# Tuning a nanobody against RecX

The target is the regulatory protein RecX from Nevskiaceae, or possibly one domain of it, and the binder is a nanobody.

Target sequence: MTPEAARLKAMRLLGRREHSAWQLSRKLKAKGVESEVAEEVIGSLADSGWQSDPRYAEALIRSRIAQGHGPLRIRAELSVAGLDESLIREALDAADCDWTALAVETQARKFGGPPTNLAEKQKQYRGLAQRGFTGEQIRAALKGDFDQDD

Starting nanobody: EVQLVESGGGVVQPGGSLRLSCAASGFTVSRAMSYWYRQAAGIERELIASIYVAGDTEYVDSVKGRFTISRDNSENTMYLQMNSLRAEDTGLYYCASLVGRDDDGDHIFYDYWGQGTLVTVSS

The two are predicted to dock like this:
């Protein structure tokens, strides 16, 4: 694939949604674009503002919050998408999400309400942990009608 | 096919050390977010250590300063070095990785898990 064809394909991908530089690199290489060419094309697109890792992070965070995912999962997904720790932290801070409130909302929506016994509490804990909420956030979300307060 | 295979579990006395290994196949460990979880009897799995694609690490408070997660990209393997072991560290230890797959229009990530290796800390 020529550099011009690679650039056009990357622009079409970005026109559909935000991509991280790493995701674009993988997609171009999967189409037979040489690594050096892919890096040059993506660098040019980043310089012109067509590609942005910060915008990708913002879009992913928004999507995952809407799906009821916690910060540990979102942080991991951004890392796999090739973003570094400082950018991930900055993007999560900028989202300004009340993760405990999201855990409460997610628990209600996905699990049908507060647990009424220990077995249900353990099941809901496991589900929220799998979604990437911290132990503190989950414990706050699972304070329901369970009679054993403390 | 993706596989994670743990090894290195065993019986150790309090204060001892143990190194767990997690050999990966079907994906490149340097491009995955990887984890160690532990599960004690009667308790749900807990995340104890993470290593990011960029190499940064995070630990829960109960293992900070005692456990170290690392990886060897040339061997496609990650490790958990466990020092100053305590009875409460007894449990089944799992490695796990989040691996990215991305289609046009989708943000797709898959979790993969090992089968677990048993660590027993007893006198």

The site is mostly helical. RecX presents a patch of small side chains, A76, S79 and V80, along with the aromatic W22, basic residues such as R17, K27 and R73, and acidic ones such as E77 and E85.

All structures and binding outcomes here are computed predictions, with no experimental measurements behind them. Each mutant is compared with the parent, the best design so far. Edits are always to the nanobody, and numbering runs sequentially along each chain instead of following an antibody scheme.

## CDR3 near RecX's Q23

How would D102L change the interaction with RecX?

Result: It is predicted to weaken it, so the parent stays. D102 forms salt bridges with RecX's R17 and K27 and hydrogen-bonds to Q23. Leucine can do neither, which may be why the mutant has no reliable placement on the target.

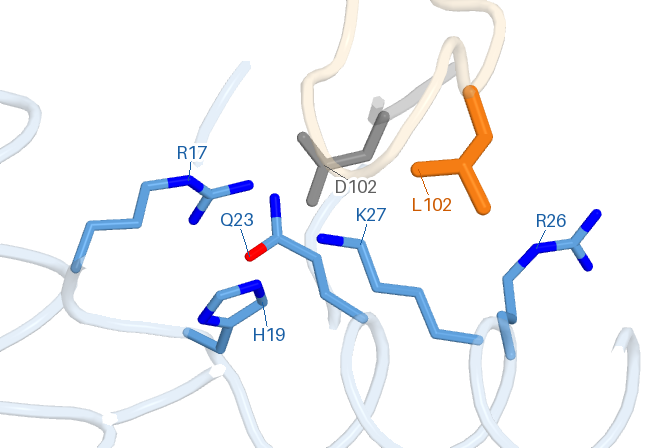
D102L, with the old side chain in gray, the new one in orange and RecX residues including R17, Q23 and K27 in blue. In every panel, a dashed line is a polar contact in that particular model; the text goes by what most predictions agree on, which may be fewer bonds.

Does H107F affect how the nanobody binds?

Result: It seems to: predicted binding improves, and this becomes the parent. Histidine hydrogen-bonds to RecX's R17 and R64 and touches L60, whereas phenylalanine lies against W22, Q23 and V80. The nanobody's R31 gains a hydrogen bond to V80's backbone, and its D102 loses the bridge to R17. Covering nonpolar surface probably outweighs the lost polar contacts.

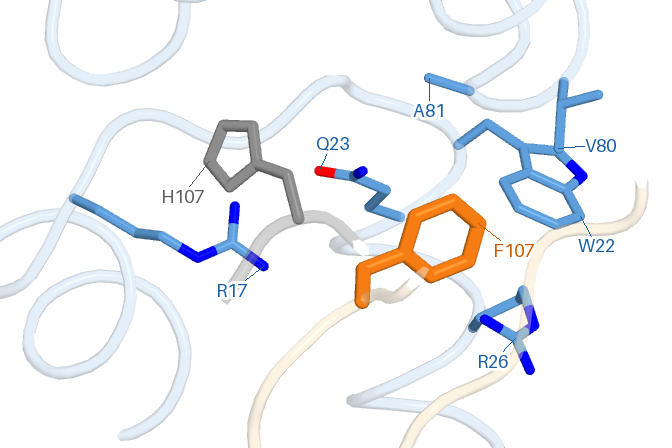
H107F near RecX's R17, W22, Q23 and V80, with the previous binder overlaid on the new pose.

## CDR2 near RecX's G82 and E85

Does binding get worse or better with A54K and E58Y together?

Result: Better, by prediction, and both edits carry forward. A54 has no steady partner, but the longer lysine hydrogen-bonds to the backbone of RecX's G82. Replacing E58 removes both a salt bridge with the target's R75 and a close approach to the like-charged E85. This mutant alone cannot separate the edits.

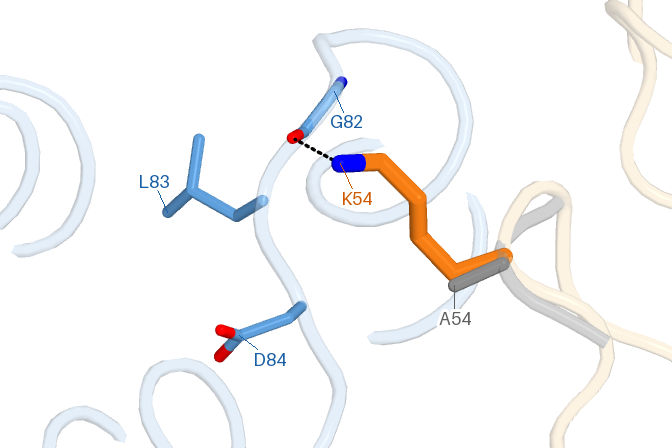
A54K beside RecX's G82, L83 and D84.

If the parent acquires Y58E, which way does binding move?

Result: Probably nowhere; the prediction stays about flat, and Y58 remains. Tyrosine has no steady contact here, while glutamate pairs with RecX's R75 and R89 but sits near E85, so attraction and repulsion may cancel. That points to A54K as the source of the previous gain.

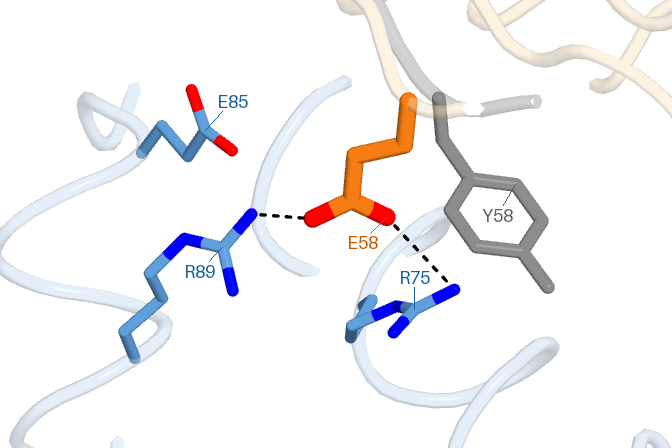
Y58E with RecX's R75, E85 and R89.

## The loops around RecX's V80

Would a mutant with L98R and G100W bind more weakly than the parent, or more strongly?

Result: Far more weakly, the prediction says, and neither edit stays. L98 rests on RecX's A76, E77 and V80, while G100 only grazes R26 and V80. The mutant finds no convincing pose. A buried charge or an oversized ring could each be responsible.

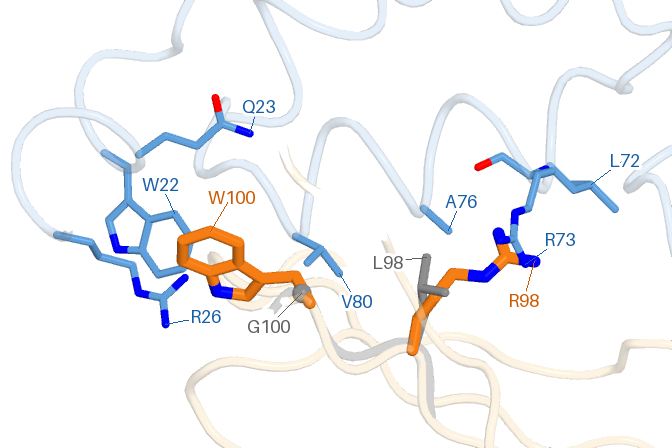
L98R and G100W overlaid on the parent's pose, near RecX's W22, R26, A76 and V80.

Is L98P with D106Y a better or worse candidate than the parent?

Result: Much worse; computed binding drops sharply and the pair is discarded. No dependable pose emerges. D106 only brushes RecX's R17, so a plausible cause is proline distorting the loop and removing leucine's packing, though tyrosine may contribute.

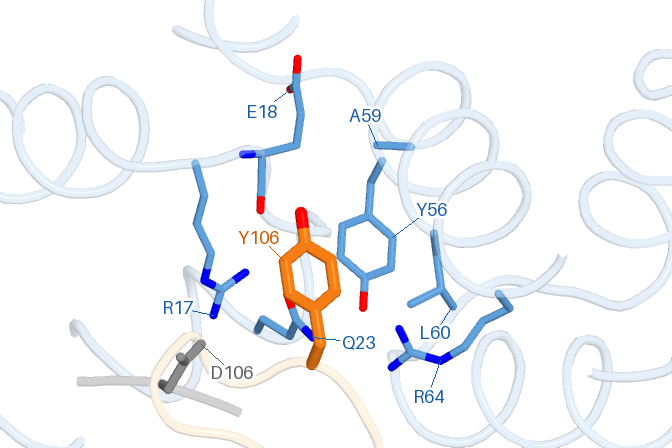
D106Y overlaid on the parent's pose, near RecX's R17, Y56, L60 and R64.

How would F109D change the interaction?

Result: It is expected to weaken it greatly, so F109 stays. The ring lies on RecX's E77 and V80, and the mutant cannot be placed with confidence. Aspartate likely gives up that cover while bringing a negative charge toward E77.

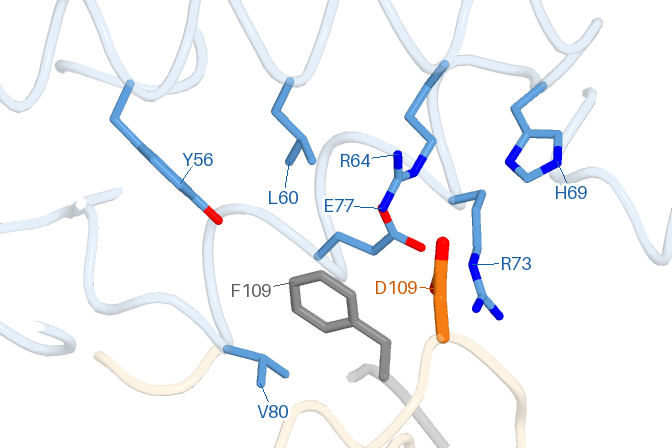
F109D overlaid on the parent's pose, near RecX's R73, E77 and V80.

Do V53I and F107T together affect binding?

Result: They seem to: modelled binding weakens sharply, and the parent stands. V53 fits against RecX's S79 and V80, with a backbone hydrogen bond to S79, while F107 covers W22, Q23 and V80. The mutant's pose is uncertain. Isoleucine may crowd its spot, threonine may underfill the other, or both.

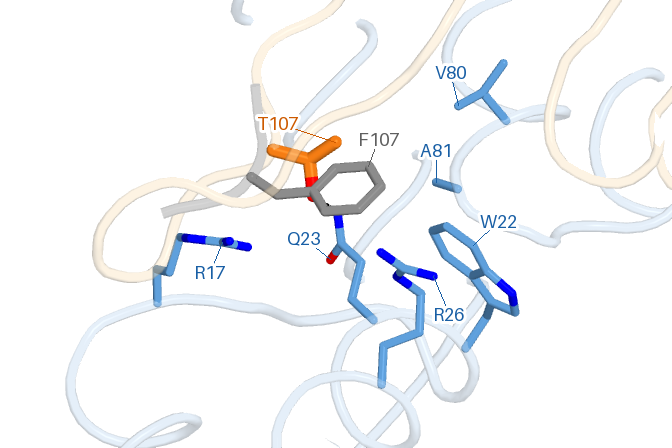
F107T with RecX's W22, Q23 and V80.

Does binding get worse or better with Y52F and L98I?

Result: Worse, by prediction, so both are dropped. Without its hydroxyl, residue 52 keeps RecX's S79 but loses R75. Isoleucine at 98 keeps V80 but trades A76 and E77 for R73. Even conservative edits appear to disturb this fit, though their separate effects are unknown.

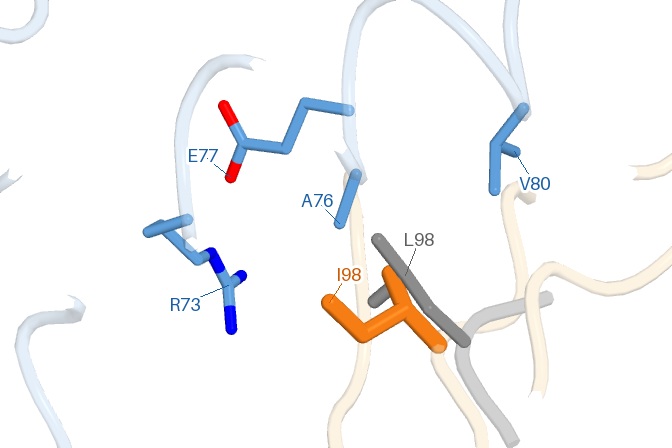
L98I with RecX's R73, A76, E77 and V80.

## The CDR3 and CDR2 turns

If the parent acquires G105P, which way does binding move?

Result: Steeply downward in the prediction, so glycine stays. G105 only skims RecX's R17 and K27, and proline still skims R17, but the nanobody's F107 comes away from W22 and V80. Glycine's flexibility probably lets the loop seat that ring.

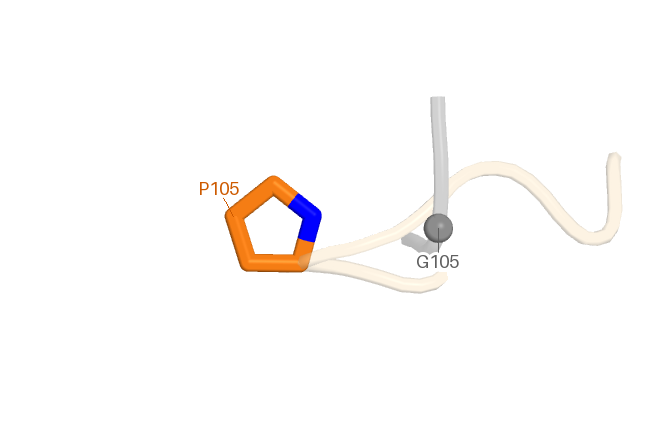
G105P, with the parent overlaid on the new pose and no RecX residue near enough to draw.

Would K54I with D106E bind more weakly than the parent, or more strongly?

Result: Far more weakly, as modelled, and neither edit is kept. Residue 54 exchanges its hydrogen bond to RecX's G82 for contact with E85, and the pose shifts. Residue 106 hardly reaches R17 either way. A nonpolar side chain may suit this acidic stretch poorly, but K54I is not tested alone.

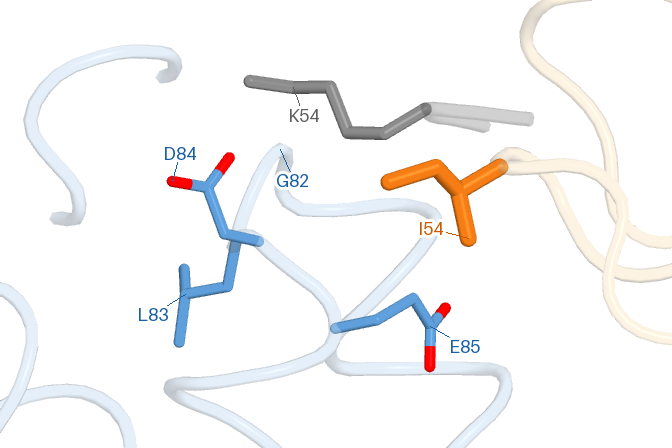
K54I beside RecX's G82, L83, D84 and E85.

## The surface from RecX's A76 to W22

Is L98Y a better or worse candidate than the parent?

Result: Much worse in predicted binding, so leucine remains. Tyrosine keeps RecX's A76 and reaches R73, but leaves E77 and V80. The ring is probably too large for leucine's place against the helix.

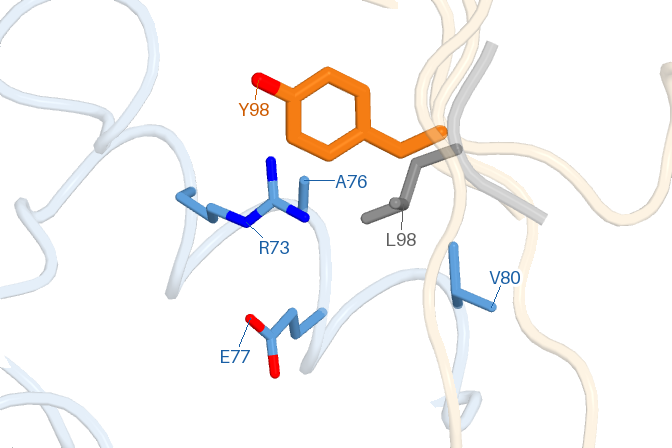
L98Y with RecX's R73, A76, E77 and V80.

How would M33V change the interaction?

Result: It is predicted to strengthen it greatly, and this mutant becomes the parent. At this CDR1 position, methionine touches RecX's A76, while valine touches both A76 and V80. Elsewhere on the nanobody, Y52 reaches A76 and R31 engages W22 and V80's backbone, although K54 lets go of G82. The compact side chain may let the surfaces settle closer.

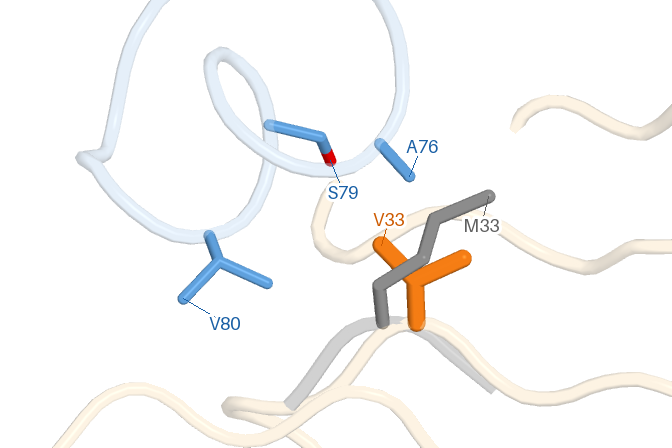
M33V with RecX's A76, S79 and V80.

Do Y58V and L98W together affect binding?

Result: They seem to: computed binding falls a long way, and both are rejected. Y58 now leans on RecX's L72, a contact valine loses. Tryptophan lies on L72, R73 and A76, leaving E77 and V80, and the nanobody's V33 also loses V80. Excess bulk at 98 would echo L98Y, though Y58V may share the blame.

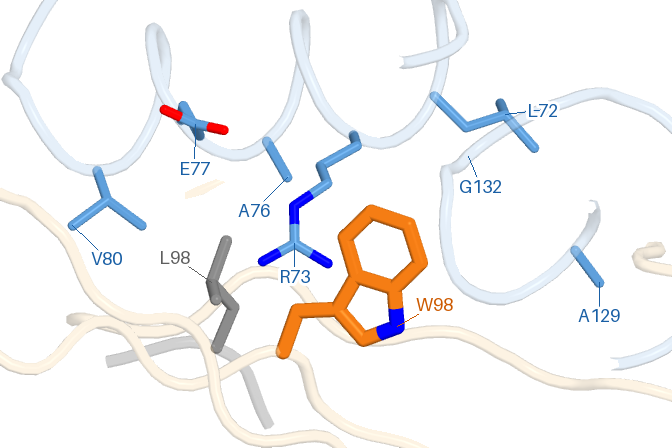
L98W with RecX's L72, R73, A76, E77 and V80.

Does binding get worse or better with F107T alone?

Result: Worse, by prediction, so F107 stays. Threonine hydrogen-bonds to RecX's Q23 but gives up W22 and V80. The nanobody's D106 gains a salt bridge to R17, while its E44 loses one to R126. As with histidine, polar contacts seem a poor substitute for phenylalanine's packing.

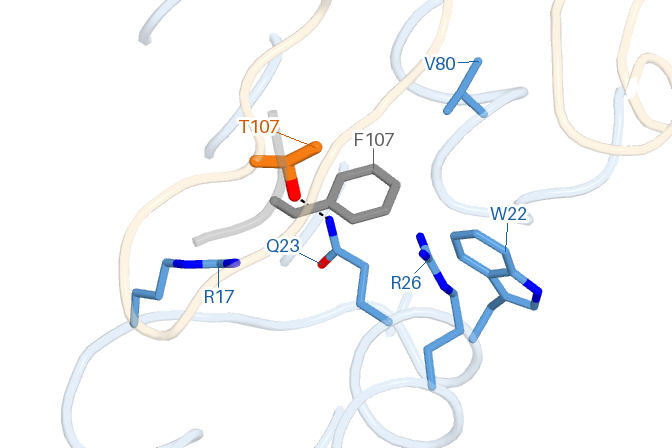
F107T with RecX's R17, W22, Q23, R26 and V80.

## What RecX wants from a binder

The best design carries M33V, A54K, E58Y and H107F, and is predicted to bind far better than the start.

Its sequence: EVQLVESGGGVVQPGGSLRLSCAASGFTVSRAVSYWYRQAAGIERELIASIYVKGDTYYVDSVKGRFTISRDNSENTMYLQMNSLRAEDTGLYYCASLVGRDDDGDFIFYDYWGQGTLVTVSS

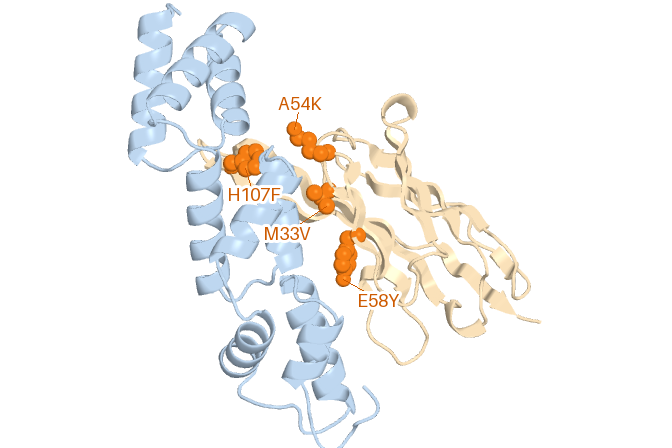
The whole complex, with RecX in pale blue, the nanobody in pale orange and side chains that differ from the start as orange spheres.

The predictions favor closely fitted nonpolar side chains around RecX's A76, V80 and W22. On the nanobody, that means a compact valine at 33, leucine at 98 and phenylalanines at 107 and 109, with Y52 and V53 alongside on the target's S79. Every mutant that replaces L98 fares worse, although only L98Y isolates the position.

Around that core, they favor complementary charges. In the best design, the nanobody's K54 pairs with RecX's D84, and its D102 with R26. Its E44 and D111 pair with R126 and R73, though neither is tested by an edit. Position 58 accepts tyrosine or glutamate about equally where they are compared.

The predictions argue against extra bulk at 98, a negative charge at 109, polar replacements at 107, a nonpolar replacement for D102, and proline in place of the flexible G105.